Designing a nanobody against an HxlR-type helix-turn-helix protein

An aspartate, set between an alanine and a methionine, puts a negative charge amid the nonpolar side chains of this binding site. It belongs to the target, a bacterial HTH hxlR-type domain-containing protein. All structures and binding outcomes described here come from computation rather than experiment.

Target sequence: MKEAVKCSLESVLQMIAGKWKMIIIWHLGSGKKRYGELKKLIPNVNEKMLISSLRELEADMLIVRKAYTNIPPKVEYSLSRQGKSLSPLICALNTWGKKHL

Starting nanobody: EVQLLESGGGEVQPGGSLRLSCAASGFTFSDNLLHWYRQAPGKQREWVSTIFTDGRAGYASSVKGRFTISRDNAKNTLYLQMSSLRAEDTAVYYCAKRGPLGVKPGNGRYWGQGTLVTVKP

In silico complex, binder last:
């Protein structure tokens, strides 16, 4: 059985839909953040869901994960070039929500 | 049905090269982002590389500069050229694509069965 042909909007939703992905991108719009900072900014997300959402965003090249070998070790997340291009759209969604919901 | 079939794995010495292939069917290959992942013994599956429909590619930091992802849309085949291989590259390598929205394959992706790459110490 062949998978149906999908439009560009479906592809975009597959990358950013879900409970947490757009919220993560939104918080990274203000700059790079460590895992613990993201967890504090999104207090209702459980650790398993945050980790899986970050991994999926990295695999879709919407965020960049940098692991430093410093002491103590640190891992930072930031928007990729493609992830930054989504920021205006996410901001527009937030503005729409404020106006209509 | 979506099928992804990896091949090209084997044993190689450190510093060596291998080229992995993934034969794909059951979807419009040219319209899909495609991925390589790997899973070392006792570790979680990790992202390796992604290639977009227009050929843009990204890589995990651990493989950047040593691995090259490519696609041949005419042959419905995804490739991973691996060079400067290291012991830590030993893993089962999987190709993957996202499933349609609302369909529930593992983590929202279709996976192949994998091909084993062993870099001998």
């Amino acid at each position: 059985m062949k998978e149906a042909v999908k439009c560009s909007l479906e592809s975009v939703l597959q990358m950013i839909a879900g409970k947490w992905k757009m919220i993560i991108i939104w918080h990274l719009g203000s700059g790079k953040k460590r895992y613990g900072e993201l967890k504090k900014l999104i207090p209702n997300v459980n650790e398993k869901m945050l980790i899986s959402s970050l991994r999926e965003l990295e695999a879709d090249m919407l965020i960049v994960r940098k692991a430093y070998t410093n002491i103590p070790p640190k891992v930072e997340y930031s928007l990729s070039r493609q992830g930054k291009s989504l920021s205006p759209l996410i901001c527009a969604l937030n503005t729409w929500g404020k106006k209509h919901l | 049905e979506v099928q992804l079939l990896e091949s090209g794995g084997g044993e190689v010495q450190p510093g060596g090269s291998l080229r992995l292939s993934c034969a794909a069917s059951g979807f419009t290959f040219s319209d899909n982002l495609l991925h390589w992942y790997r899973q070392a013994p006792g570790k979680q599956r990790e992202w390796v590389s992604t290639i977009f429909t227009d050929g843009r590619a990204g890589y995990a930091s651990s493989v950047k500069g040593r691995f090259t992802i490519s696609r041949d849309n005419a042959k419905n085949t995804l490739y991973l050229q691996m060079s400067s291989l290291r012991a830590e590259d030993t893993a089962v390598y999987y190709c993957a694509k996202r499933g349609p929205l609302g369909v529930k394959p593992g983590n929202g992706r279709y996976w192949g069965q994998g091909t084993l790459v062993t870099v001998k110490p």

Residues are numbered sequentially along each chain, not by an antibody scheme. At the start, the nanobody's framework and its CDR2 loop meet the target around Ala59 and Met61, while CDR3 reaches Leu13, Gln14 and the aspartate, Asp60. Each variant is built on and compared with the best design so far, called the current lead.

What happens when the nanobody changes Asp31 to Ile in CDR1, with Leu101 to Asn and Arg109 to Tyr in CDR3?

The variant is a far poorer predicted binder and is dropped. In the starting design, Leu101 rests against target Leu13, while Asp31 and Arg109 only graze the target. The variant has no reliable modelled placement. Losing the hydrophobic leucine pairing may contribute, but the three substitutions cannot be judged separately.

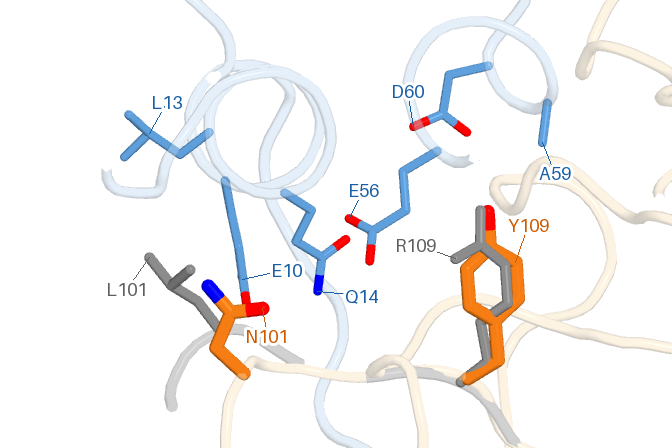
Leu101 to Asn and Arg109 to Tyr are laid onto the earlier pose, with old side chains gray, new ones orange, and target residues, including Leu13 and Asp60, blue. Only one of the repeated predictions is pictured each time, with dashes for its possible hydrogen bonds; a bond that most other predictions lack is treated as absent in the text.

How about Gly26 to Lys in CDR1, Ala57 to Trp in CDR2 and Arg98 to Leu in CDR3?

Together they are expected to hurt badly. Arg98 forms salt bridges with target Glu56 and Asp60 and hydrogen-bonds to the backbone of Gln14, whereas the other two positions make little or no contact. Leucine cannot supply those polar interactions, a plausible though unisolated reason why no convincing complex emerges.

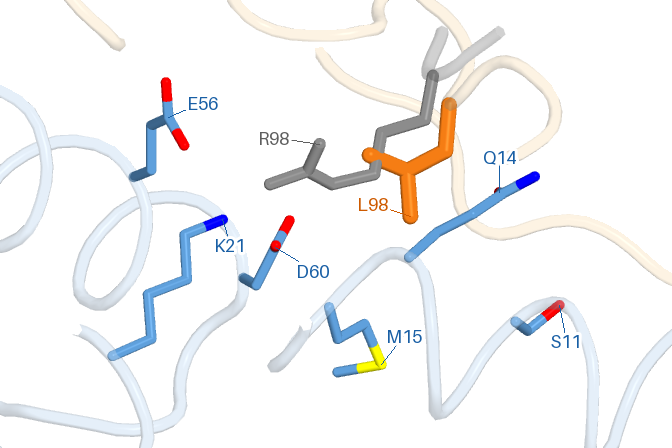
Arg98 to Leu is shown with target Gln14, Lys21, Glu56 and Asp60.

What does Arg98 to Pro do on its own?

The nanobody is predicted to bind much more weakly, and its position on the target becomes uncertain. Proline offers neither a charge for target Glu56 and Asp60 nor a hydrogen-bond donor for Gln14, and its ring may also distort CDR3. The starting design remains the current lead.

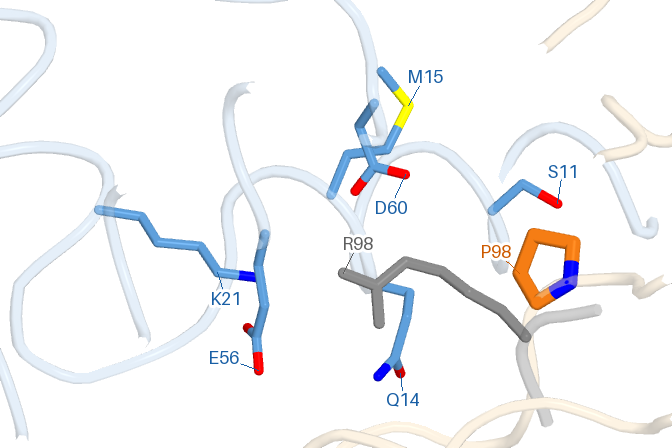
Arg98 to Pro appears beside target Gln14, Glu56 and Asp60.

What follows from Phe52 to Gln in CDR2?

The modelled interaction gets stronger, and this variant becomes the current lead. Phenylalanine lies against target Met61 and Gln82. Glutamine keeps the methionine contact and adds a hydrogen bond to Gln82, so its amide seems better suited to a patch that is partly nonpolar and partly polar.

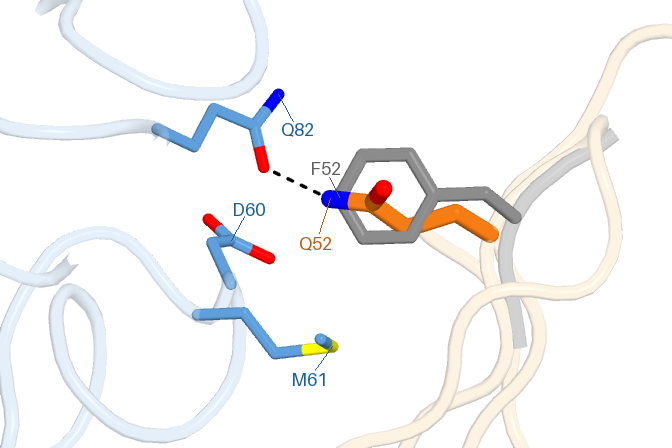
Phe52 to Gln is drawn with target Asp60, Met61 and Gln82.

Does Thr28 to Ala in CDR1 change anything?

It is predicted to be harmless but brings no gain, so it is not kept. Threonine only brushes target Glu3 and Val5, and alanine makes no lasting contact. This edge of the interface apparently contributes little.

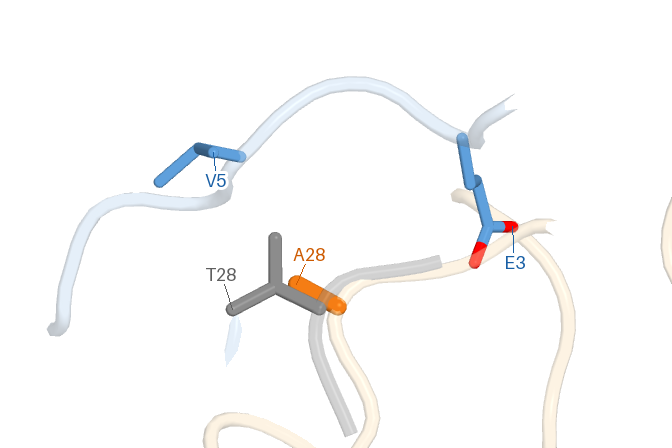
Thr28 to Ala is shown near target Glu3 and Val5.

How does His35 to Met, also in CDR1, fare?

Predicted binding is about the same, and histidine stays. It lies just within reach of target Ala59 and Asp60, and methionine only skims Asp60. A hydrogen bond between nanobody Asn32 and target Lys6 also disappears, at no evident cost.

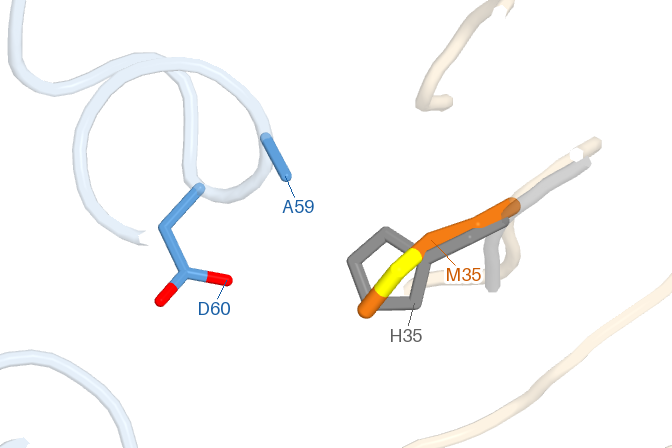
His35 to Met appears with target Ala59 and Asp60.

What comes of combining Leu33 to Phe, Ala57 to Arg and Pro100 to Asp, one in each CDR?

The modelled interaction is essentially unchanged, and the current lead stands. Phe33 gains packing against target Met15, and nanobody Gln52 bonds to the backbone of Asp60, while Arg57 remains peripheral. However, position 100 loses its packing on target Glu3, nanobody Lys97 loses its salt bridge to that residue, and Asn32 lets go of Lys6. The gains and losses may cancel.

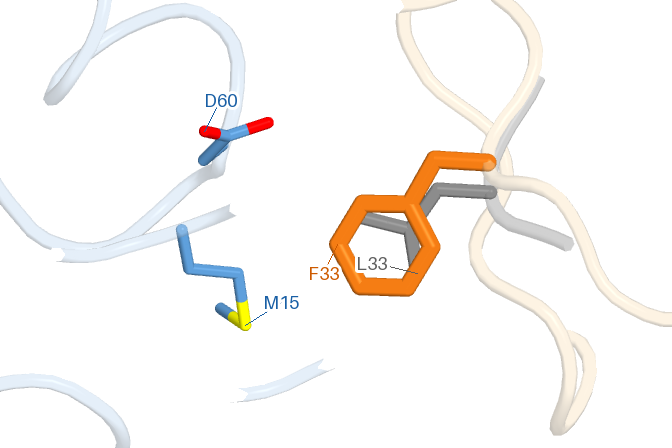
Leu33 to Phe is drawn beside target Met15 and Asp60.

How does Arg98 to Pro behave now that Gln52 is present?

It is again predicted to be very harmful, leaving no dependable bound arrangement. The improvement in CDR2 evidently cannot make up for removing the arginine's links to target Gln14, Glu56 and Asp60, or for any strain proline puts on the loop.

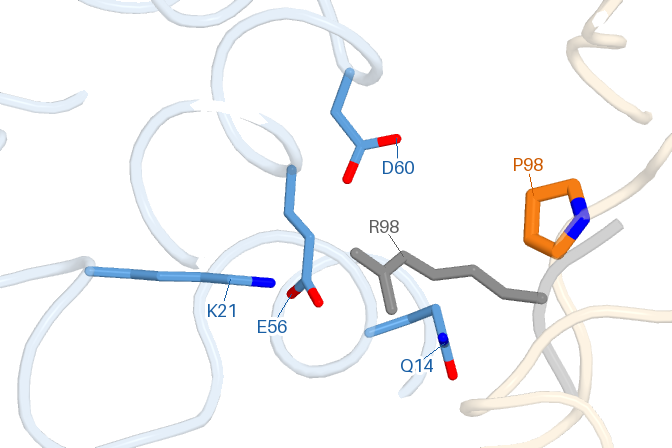
Arg98 to Pro is shown among target Gln14, Lys21, Glu56 and Asp60.

What is the effect of Asn32 to Asp in CDR1?

It is expected neither to help nor to hurt, and is not carried forward. Asparagine hydrogen-bonds to target Lys6. Aspartate could in principle form a salt bridge there, yet it holds no steady contact, which again suggests that the link to Lys6 is dispensable.

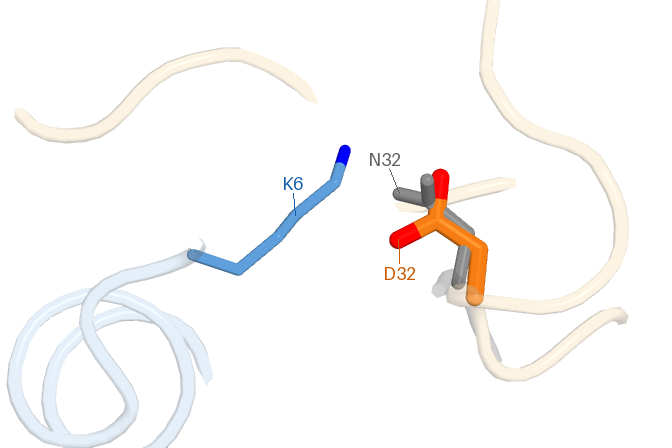
Asn32 to Asp appears with target Lys6.

What if CDR2 takes a shorter amide, Gln52 to Asn?

The variant is a comparable predicted binder, so glutamine stays. Asparagine scarcely reaches target Met61 and Gln82, and the bond from nanobody Asn32 to Lys6 goes too. The contacts do not explain why this is tolerated, and it cautions against crediting glutamine's earlier gain wholly to its hydrogen bond.

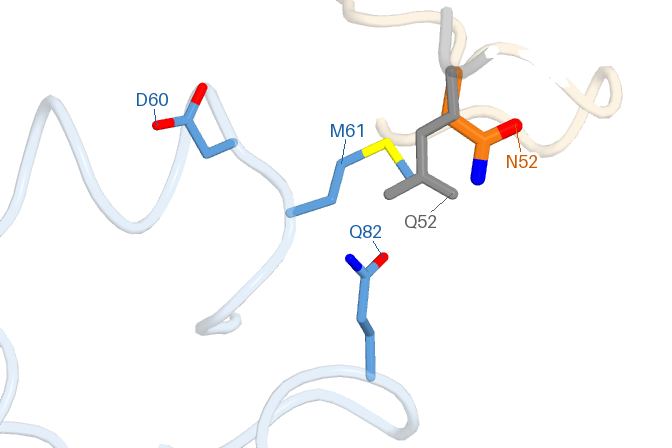
Gln52 to Asn is drawn with target Asp60, Met61 and Gln82.

Where does Pro100 to Phe in CDR3 leave the design?

It is predicted to bind more weakly. Proline sits against target Glu3, whereas phenylalanine lies against Glu10 and Gln14. The nanobody also loses the Lys97 salt bridge to Glu3 and the Asn32 bond to Lys6. Both vanish without net cost in the Asp100 variant, so a poor match between the aromatic ring and this polar surface may also be involved.

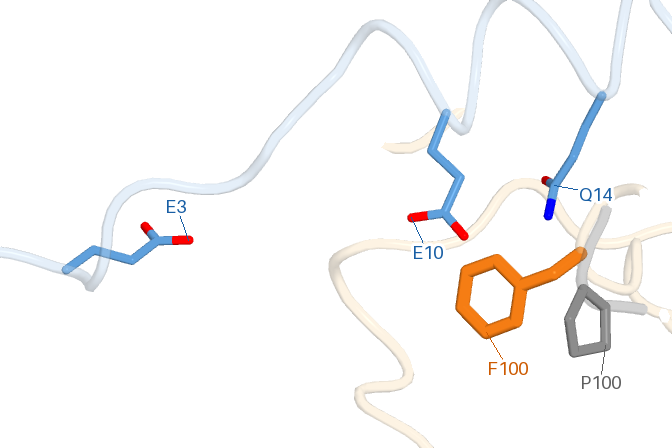
Pro100 to Phe is shown with target Glu3, Glu10 and Gln14.

What about His35 to Lys in CDR1 together with Thr50 to Tyr and Gln52 to Phe in CDR2?

The modelled interaction gets far weaker, with no trustworthy placement on the target. In the current lead, Thr50 hydrogen-bonds to the backbone of target Ala59 and nestles against Met61. This variant replaces it, undoes the favorable substitution at 52 and adds a charge at 35, so the blame cannot be apportioned from this result.

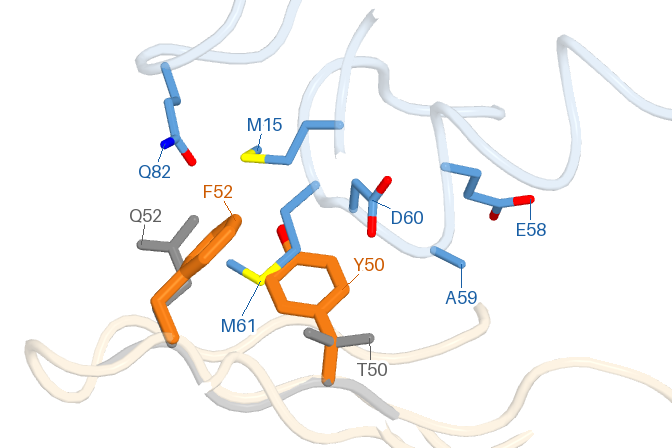
Gln52 to Phe and Thr50 to Tyr are overlaid on the earlier pose near target Ala59, Met61 and Gln82.

And Thr50 to Tyr alone?

This too is a much poorer predicted binder, and it finds no well-defined pose. Threonine is compact enough to reach the backbone of target Ala59 while fitting beside Met61. The much larger tyrosine probably breaks that hydrogen bond and crowds the interface, which could suffice to explain the preceding result.

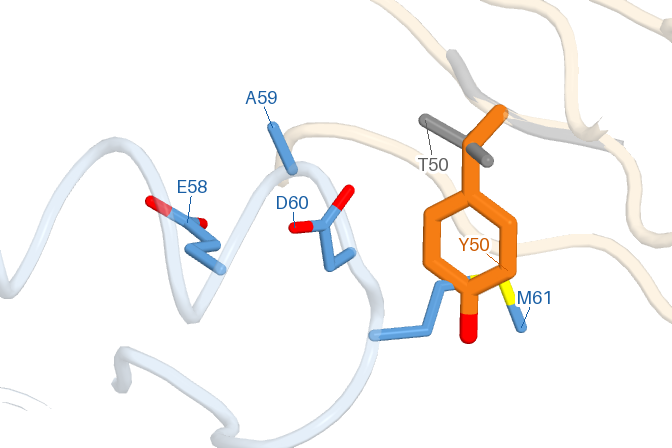
Thr50 to Tyr is overlaid on the earlier pose beside target Glu58, Ala59, Asp60 and Met61.

How does the nanobody respond to Arg109 to Val in CDR3?

The substitution is expected to hurt and is discarded. Arginine lightly touches target Ala59 and Asp60, and valine has no stable contact, although nanobody Phe27 gains packing on Glu3. Such marginal contacts do not readily account for the decline.

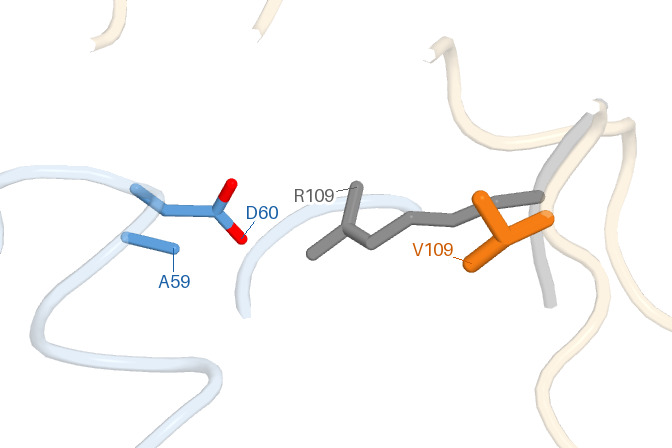
Arg109 to Val appears near target Ala59 and Asp60.

Does Ala57 to Ser in CDR2 make a difference?

Predicted binding holds level, and alanine is retained. Either side chain only grazes target Met61, so the added hydroxyl seems to find no partner. Nanobody Asn32 once more loses its bond to Lys6 without apparent consequence.

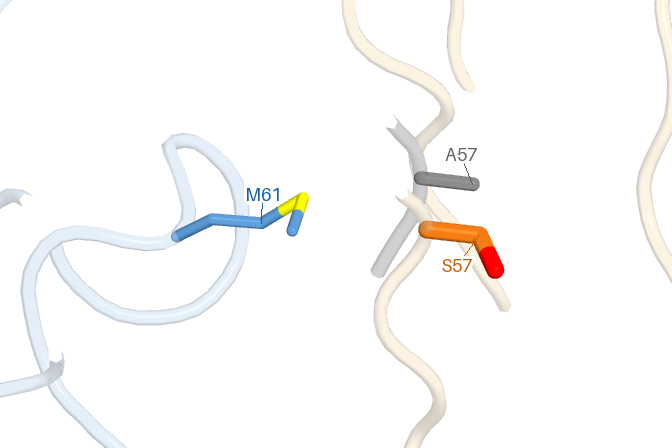
Ala57 to Ser is drawn next to target Met61.

What results from Leu33 to Asn in CDR1, with Pro100 to Arg and Arg109 to Tyr in CDR3?

This variant is a better predicted binder, and all three substitutions pass into the current lead. Arg100 trades proline's packing on target Glu3 for a salt bridge with Glu10. Asn33 and Tyr109 give up their predecessors' faint contacts, and the Asn32 bond to Lys6 is lost. The new charge pair is the likeliest source of the gain, though no variant tests it alone.

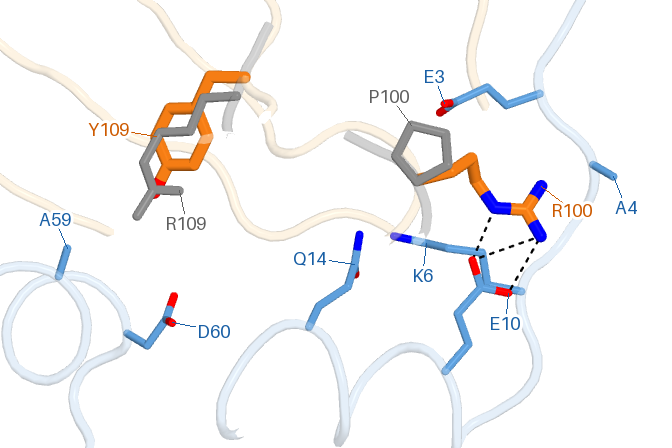
Pro100 to Arg and Arg109 to Tyr are shown with target residues including Glu3, Glu10 and Asp60.

What does Arg98 to Lys do in CDR3?

The nanobody is predicted to bind more tightly, and the substitution is kept. In the design it replaces, Arg98 still pairs with target Asp60 and leans on Gln14, but it has lost its Glu56 bridge and backbone hydrogen bond, and it sits near the positive Lys21. Lysine keeps the Asp60 bridge and Gln14 packing, restores the backbone bond and avoids the close approach to Lys21. Nanobody Arg100 also gains packing on Glu10 and a hydrogen bond to the backbone of Ala4. A slimmer cation seems to preserve the attraction with less repulsion.

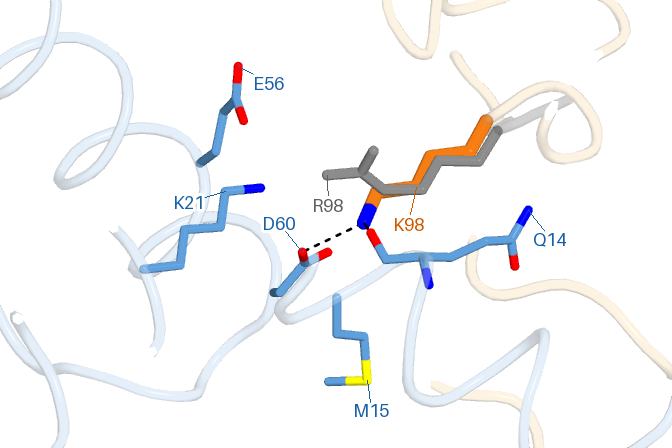
Arg98 to Lys appears among target Gln14, Met15, Lys21, Glu56 and Asp60.

Which design is best overall?

It is this last variant, which carries Leu33 to Asn, Phe52 to Gln, Arg98 to Lys, Pro100 to Arg and Arg109 to Tyr. It is a far better predicted binder than the start, although confidence in its modelled interface is only moderate.

Final nanobody: EVQLLESGGGEVQPGGSLRLSCAASGFTFSDNNLHWYRQAPGKQREWVSTIQTDGRAGYASSVKGRFTISRDNAKNTLYLQMSSLRAEDTAVYYCAKKGRLGVKPGNGYYWGQGTLVTVKP

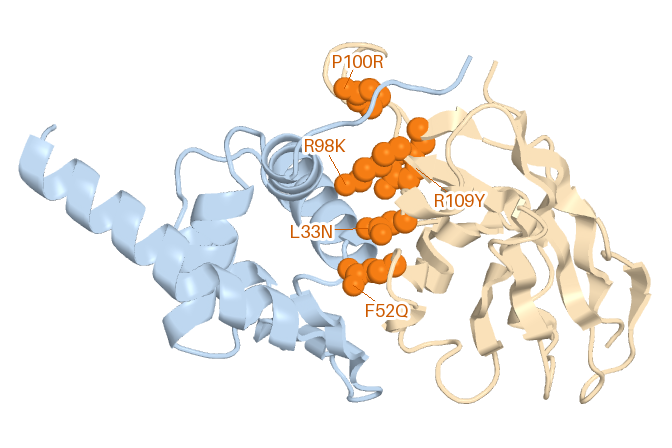
The whole final complex has the target in pale blue, the nanobody in pale orange, and side chains that differ from the start as orange spheres.

What does this target want from a binder?

The predictions favor a positively charged CDR3 facing the target's acidic residues: Lys97 for Glu3, Lys98 for Asp60 and probably Arg100 for Glu10. Beside them, the backbone of nanobody Gly99 bonds to Gln14, and the hydrophobic Leu101 covers Leu13. In CDR2 they favor a compact threonine at 50, bonded to the backbone of target Ala59, and an amide over phenylalanine at 52, near Met61 and Gln82. Framework Gln44 and Trp47 complete the interface against target Arg55, Glu58 and Ala59, though neither is varied.

The predictions argue against proline at 98, tyrosine at 50, phenylalanine at 100 and valine at 109, and every variant without a positive charge at 98 fares far worse. The single substitutions tried at nanobody positions 28, 32, 35 and 57 leave predicted binding about where it is.